The starting design is a nanobody set against a bacterial cupin domain-containing protein. Every structure and binding effect here comes from computation, not measurement.

Target: MTLPEHPTFTGRVSARALRVADGDSRLVAYEVTFAAEARTHWHTHPHGQLLLVTAGVARVQLEGAPVAELGPGDSLWIPPAARHWHGAAPAGPMTHIAMQEAAADGATVTWSEPVSDTTYHHDERSTPSKGSP

Starting nanobody: QVQLQESGGGLVQAGGSLRLSCAASGTISSNYLVGWYRQAPGKEREFVATINSNGYTSYADSVKGRFTISRDNAKNTVYLQMNSLKPEDTAVYYCAVYLFSPFDFFNYSEYWGQGTQVTVSS

Modelled complex:
């Protein structure tokens, strides 16, 4: 049986802490590298999350919205309580910095279900009305 | 420490129902994810259903509308009600609990039960 090493990620993911919350600041920041197609489960953050892509291409989806892609230098604010996921696009690995504020009780994230291959590859629901040159 | 014991598996005809139970020894009182996973012979373990500390429930597409996850906090037990069972639901079902560390988004403790066999005959 083969499972991802971390139970709330699909595929190979590694991380380096840049900031761990302490008594004076609840800022949490991680540099996270995803192998191609690796991604988080669906999840929420009690006080939101700022993502900054530093290498590769990220795929990101807020529940109810289409999948979007972000490249190096792009950032995205994910509001509190918004269900979402993020990870690397198929072409190769992606690195982003993930920043969030821990709640007073220490919670930084509430994890939910895996992102299926169908959801991960689904680029649609937006109906391109095309037709422009 | 948390120890998990699944029960409720067995042999059932297609279209039938089973209810799985996962009893935990200890308290699940912080930031957590509890889930049911299954593994059929020759296949990788797959997600079935989860419930998190906020009470949000989620299901794999293959079981939506047929399976319901629920939790009884007084009994420290999570249930999986499985209705309209199909032969492709045949698998060993595992209950798992993930407890997430405060102030750190990568640290967790992971606990698994031994599994309970569900066999659905056609």
């Amino acid at each position: 049986m083969t499972l991802p090493e971390h139970p709330t990620f699909t595929g190979r993911v590694s991380a380096r802490a840049l900031r761990v919350a302490d008594g004076d600041s609840r800022l949490v920041a991680y540099e996270v590298t995803f192998a191609a197609e690796a991604r988080t489960h669906w999840h929420t953050h009690p006080h939101g999350q700022l993502l900054l892509v530093t290498a590769g291409v990220a795929r990101v989806q807020l529940e109810g919205a289409p999948v979007a892609e972000l490249g190096p230098g792009d950032s995205l604010w994910i509001p509190p309580a918004a269900r979402h996921w993020h990870g690397a696009a198929p072409a190769g690995p992606m690195t982003h910095i993930a920043m969030q504020e821990a709640a007073a009780d220490g919670a930084t994230v509430t994890w939910s279900e895996p992102v299926s291959d169908t959801t991960y590859h689904h680029d649609e629901r937006s109906t391109p009305s095309k037709g422009s040159p | 420490q948390v120890q998990l014991q699944e029960s409720g598996g067995g042999l059932v005809q297609a279209g039938g129902s089973l209810r799985l139970s996962c009893a935990a020894s200890g308290t699940i009182s912080s930031n957590y994810l509890v889930g049911w996973y299954r593994q059929a012979p020759g296949k990788e373990r797959e997600f079935v259903a989860t419930i998190n500390s906020n009470g949000y429930t989620s299901y794999a597409d293959s079981v939506k509308g047929r399976f319901t996850i629920s939790r009884d906090n007084a009994k420290n037990t999570v249930y999986l009600q499985m209705n309209s069972l199909k032969p492709e639901d045949t698998a060993v079902y595992y209950c798992a609990v993930y407890l997430f560390s405060p102030f750190d988004f990568f640290n967790y403790s992971e606990y698994w039960g031994q599994g309970t066999q569900v066999t659905v005959s056609s």

Residues are numbered sequentially along each chain, not by an antibody scheme. The binder's CDR3 lays a series of aromatic rings across the target's N-terminal loop, the strands bearing A15 and Y30, and the loop around G106. CDR1, CDR2 and framework residue F47 follow the target's stretch from V109 to P114.

## Trial 1: Y56S and F106A

Binder Y56 rests against target R83 and hydrogen bonds to it. Binder F106 touches target H6, F9, A15, Y30 and V32. What happens when both shrink?

Prediction: Binding is weaker, and no reliable complex emerges. Losing a ring from a largely hydrophobic patch could be responsible, but this trial cannot separate the mutations.

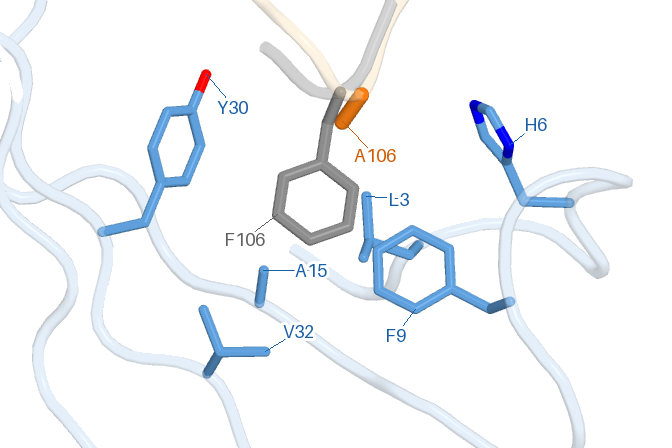
F106A near target H6, F9, A15 and Y30, with the old side chain gray, the new one orange and target residues blue. The close-ups each come from a single predicted structure, whose polar contacts are dashed; a bond that most other predictions lack is treated as absent in the text.

## Trial 2: F103Y

Binder F103 lies against target A21, A102 and G106, with a backbone hydrogen bond to G106. Does adding a hydroxyl matter?

Prediction: The variant ranks about level with the start, which stays in place. Tyrosine makes the same contacts, so the shared ring probably does the work.

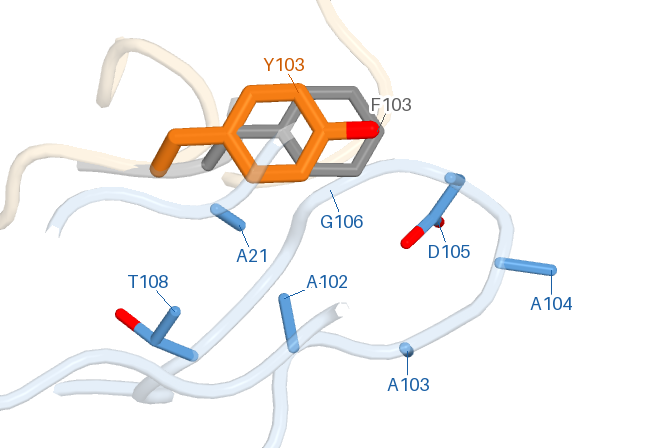
F103Y beside target A21, A102 and G106.

## Trial 3: Y108F

Binder Y108 leans on target H6 and P7. What does removing its hydroxyl do?

Prediction: Expected affinity is essentially unchanged, and the mutation is not kept. Phenylalanine meets the same residues, suggesting the hydroxyl is dispensable.

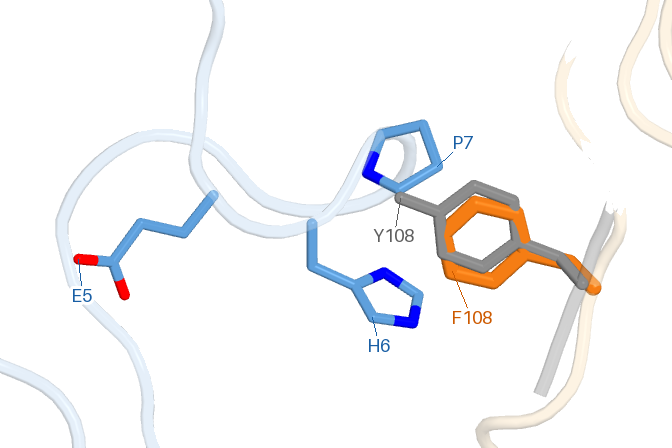
Y108F next to target H6 and P7.

## Trial 4: L33I and Y56S

Binder L33 touches target W111 and S112, while binder Y56 engages target R83. How does a reshaped aliphatic side chain fare alongside the smaller serine?

Prediction: The pair scores about the same as the start and is set aside. I33 retains only target W111, and S56 loses target R83 and just grazes T110. The R83 contact thus seems optional, which points to F106A as the likelier problem in trial 1.

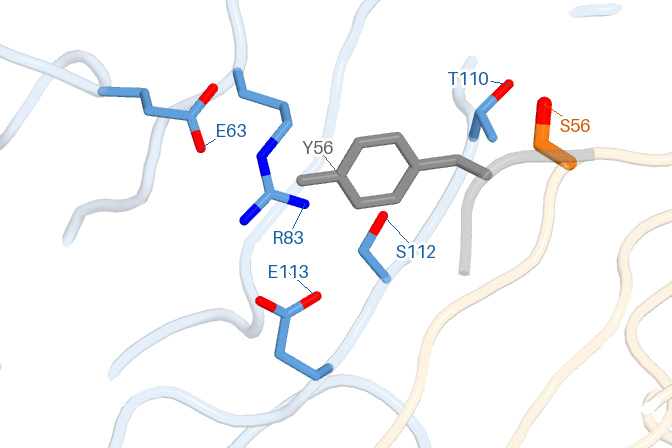
Y56S with target R83, T110 and E113.

## Trial 5: F105Y

Binder F105 sits among target Y30, V109 and W111. How does this hydrophobic spot take a hydroxyl?

Prediction: Binding is about as strong as before, so phenylalanine stays. Tyrosine holds the same partners and finds no steady hydrogen bond, so it appears tolerated without adding anything.

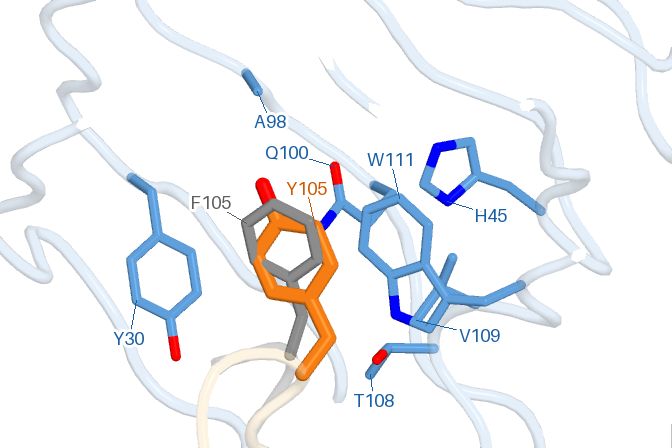
F105Y among target Y30, V109 and W111.

## Trial 6: D104S and F106W

Binder D104 hydrogen bonds to target Y30. Binder F106 covers the patch around target F9 and A15, its backbone bonded to H6. What follows from removing the charge and enlarging the ring?

Prediction: The pair is expected to enhance affinity and becomes the best design so far. S104 keeps the bond to target Y30 and adds one from its backbone to T108. W106 gives up target V32 but reaches V13 and S14, and binder F103 gains a backbone bond to target A21. Broader coverage and a lower cost of burying charge are both plausible, so neither mutation can claim the credit alone.

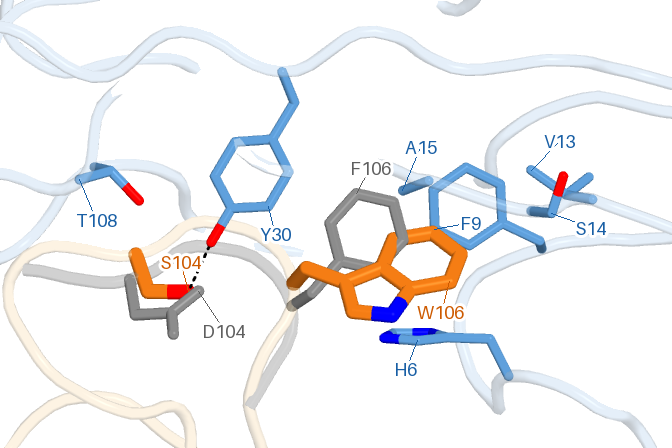
F106W and D104S with target F9, V13, S14, Y30 and T108.

## Trial 7: F100T

Binder F100 contacts target T8 and W111. What does a small polar residue do here?

Prediction: This is a poorer predicted binder than the best design so far. Threonine touches only target V109, and several contacts elsewhere slip. It is probably too short to bridge T8 and W111.

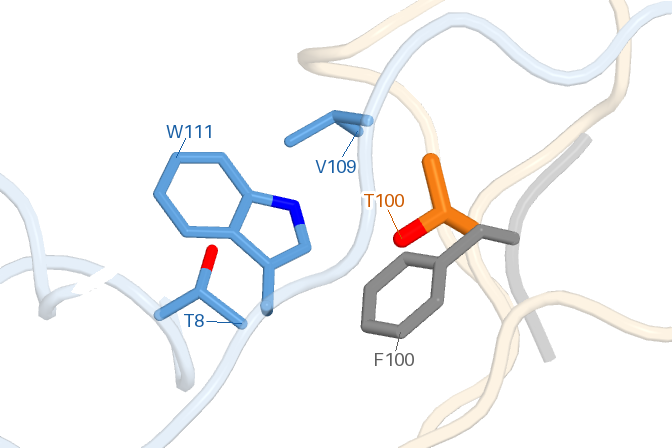
F100T near target T8, V109 and W111.

## Trial 8: N31S and Y108I

Binder N31 hydrogen bonds to the backbone of target V109, and binder Y108 rests on target H6 and P7. How do a shorter polar group and a branched aliphatic one compare?

Prediction: The variant ranks far lower, with no dependable binding geometry. Serine may fall short of the target backbone, or isoleucine may be a poor substitute for a flat ring. Either or both could matter.

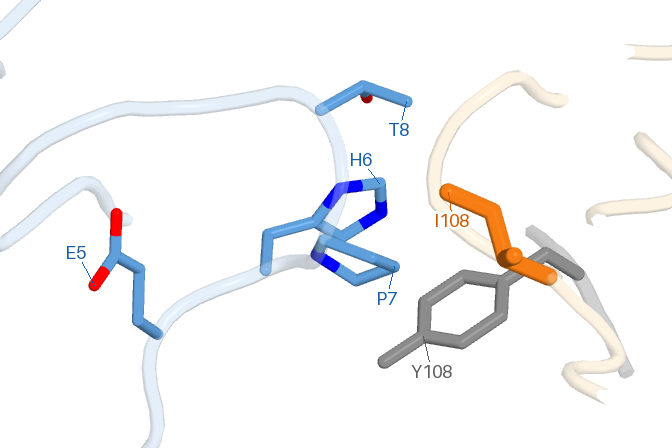
Y108I beside target H6, P7 and T8.

## Trial 9: N52H and W106Q

Binder N52 touches target T110 and bonds to the backbone of W111. Binder W106 spreads across target H6, F9, V13, S14, A15 and Y30. What if the first gains a ring and the second becomes an amide?

Prediction: Binding is much weaker, and the nanobody cannot be placed with confidence. Histidine might disrupt the backbone bond, and glutamine offers little hydrophobic surface, but their effects are entangled.

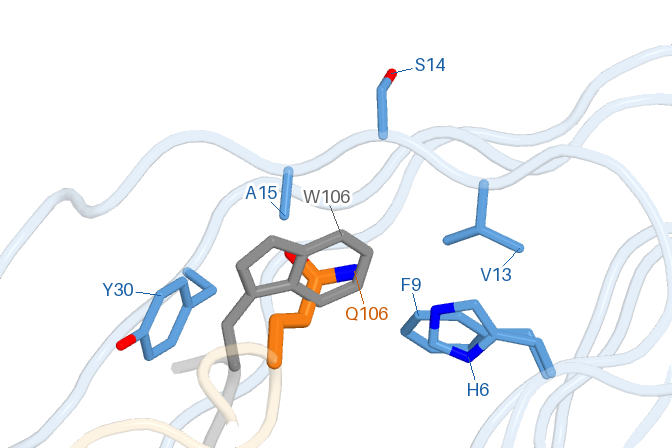
W106Q with target H6, F9, V13 and Y30.

## Trial 10: W106K

Binder W106, on the patch around target F9 and Y30, now changes alone. Can a long, charged side chain stand in for it?

Prediction: Lysine is expected to reduce affinity sharply, and no trustworthy complex results. Together with the alanine and glutamine variants, this suggests the patch needs a broad aromatic face.

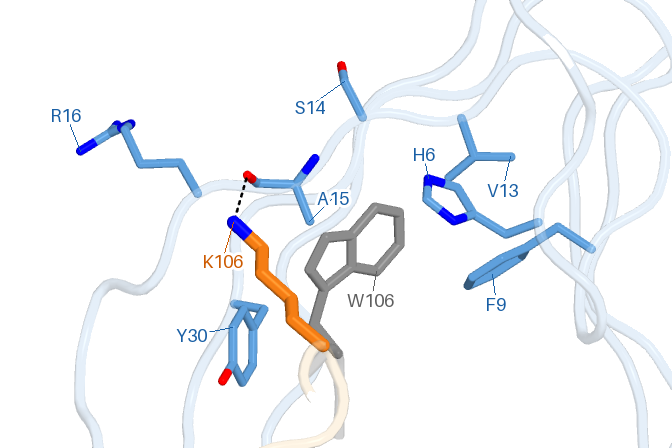
W106K with target F9, A15, R16 and Y30.

## Trial 11: F103Y

Binder F103 still touches target A21, A102 and G106, with backbone bonds to A21 and G106. What does tyrosine do now that the binder carries S104 and W106?

Prediction: It scores above the best design so far and is carried forward. The ring keeps its partners, while the bond to target A21 disappears, so the contacts do not explain the gain. The contrast with trial 2 suggests a dependence on neighboring binder residues.

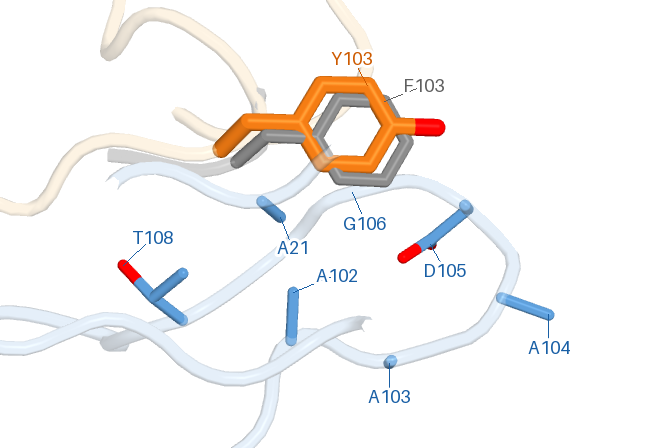
F103Y near target A21, A102 and G106.

## Trial 12: F105G

Binder F105 now nestles against target F9, Y30, V32 and V109. What happens without its side chain?

Prediction: The design is a far poorer predicted binder. Glycine only brushes target Y30 and T108, and binder S104 and W106 also lose contacts. The ring likely both fills a hydrophobic space and steadies its neighbors.

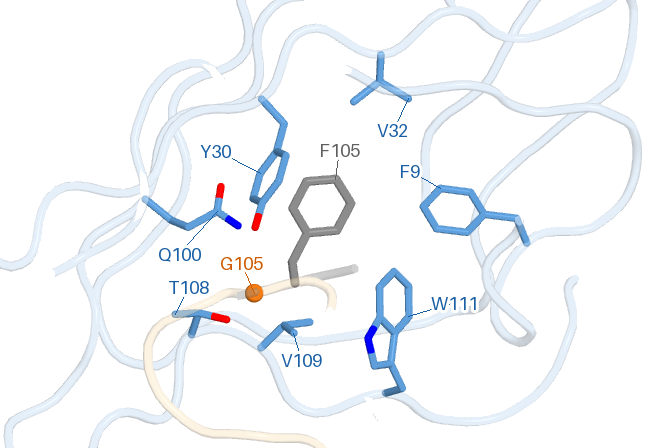
G105 replacing F105, with target F9, Y30, V32 and V109.

## Trial 13: S101P

Binder S101, in CDR3, has no lasting contact with the target. Does proline there make a difference?

Prediction: The mutation is expected to enhance affinity and joins the best design so far. Proline makes no lasting contact either, and binder F105 loses target F9. The contacts offer no explanation, though proline may stiffen the loop in its bound shape.

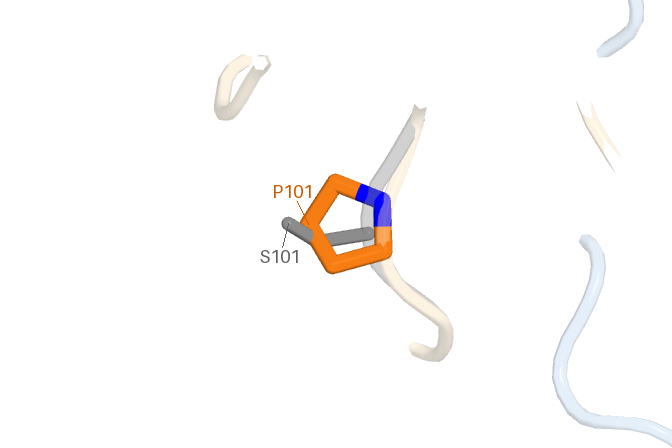
S101P, with no target residue close enough to be drawn.

## Trial 14: Y103S

Binder Y103 lies on target A21, A102 and G106. What comes of keeping a hydroxyl without the ring?

Prediction: The variant scores far below the best design so far. Serine retains target A21 and the backbone bond to G106, but no longer nestles against A102 or G106. These small residues probably need a large partner to cover them.

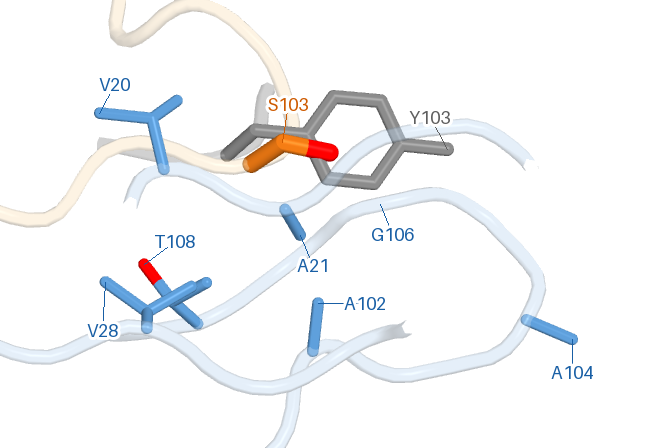
Y103S near target A21, A102 and G106.

## Trial 15: Y103M

How does flexible, hydrophobic methionine compare with binder Y103 on the same target residues?

Prediction: It ranks lower, though less severely than serine, so tyrosine remains. Methionine keeps target A21 and G106 but misses A102. Bulk seems to help, and a flat ring seems to suit this surface better.

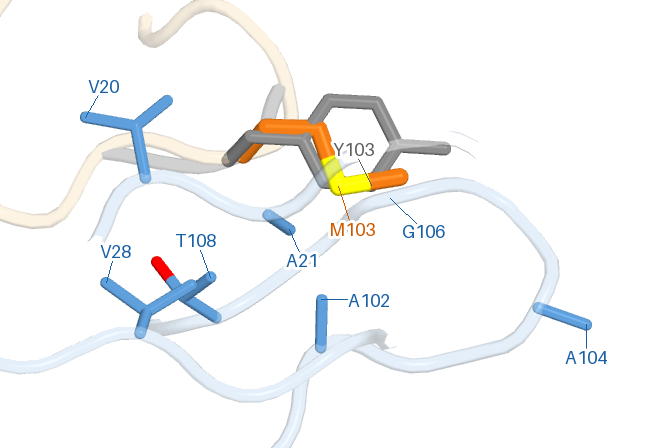
Y103M near target A21, A102 and G106.

## Trial 16: S58A

Binder S58 touches target E113 and hydrogen bonds to both S112 and E113. What does deleting its hydroxyl do?

Prediction: Binding is stronger, and the mutation is kept. Alanine loses those bonds but still touches target E113, while binder F105 regains target F9. The reason is unclear, although the bonds may have barely repaid the cost of displacing water.

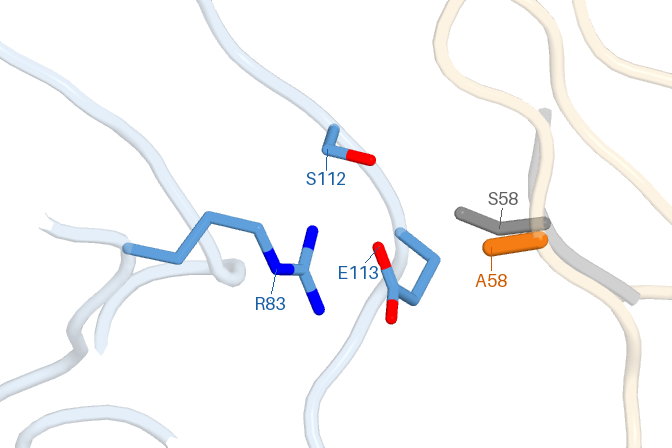
S58A beside target R83, S112 and E113.

## What this target wants

The best design overall carries S58A, S101P, F103Y, D104S and F106W. It ranks far above the start, and its interface is predicted with confidence.

Final nanobody: QVQLQESGGGLVQAGGSLRLSCAASGTISSNYLVGWYRQAPGKEREFVATINSNGYTAYADSVKGRFTISRDNAKNTVYLQMNSLKPEDTAVYYCAVYLFPPYSFWNYSEYWGQGTQVTVSS

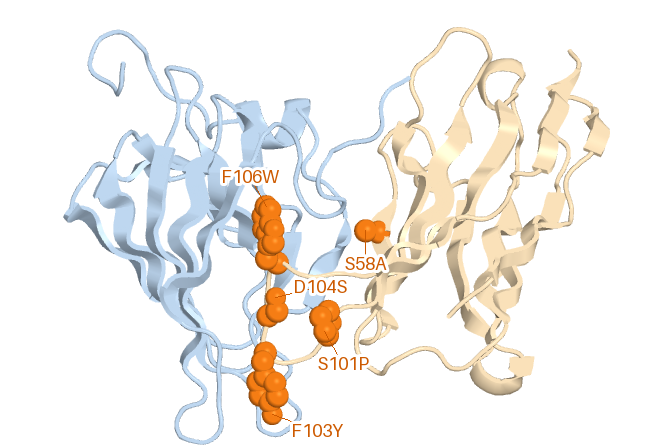
The final complex, with the target pale blue, the binder pale orange and side chains that differ from the start as orange spheres.

The predictions favor an aromatic CDR3. Binder F100 bridges target T8 and W111, and binder Y103 covers target A21, A102 and G106. Binder F105 fills the space by target Y30 and V109, while binder W106 spans the patch around target F9 and A15. Avoid small or non-aromatic replacements at these positions.

Around those rings, the predictions favor proline at binder position 101, alanine at 58, and serine at 104, tested only alongside W106. It is prudent to keep binder N31 and N52, which bond to the target's backbone, and a ring at 108, although the evidence against replacing them comes from paired mutations. The hydrogen bonds from binder Y56 and S58 appear expendable, so the predictions put more weight on well-fitted rings than on preserving every polar contact.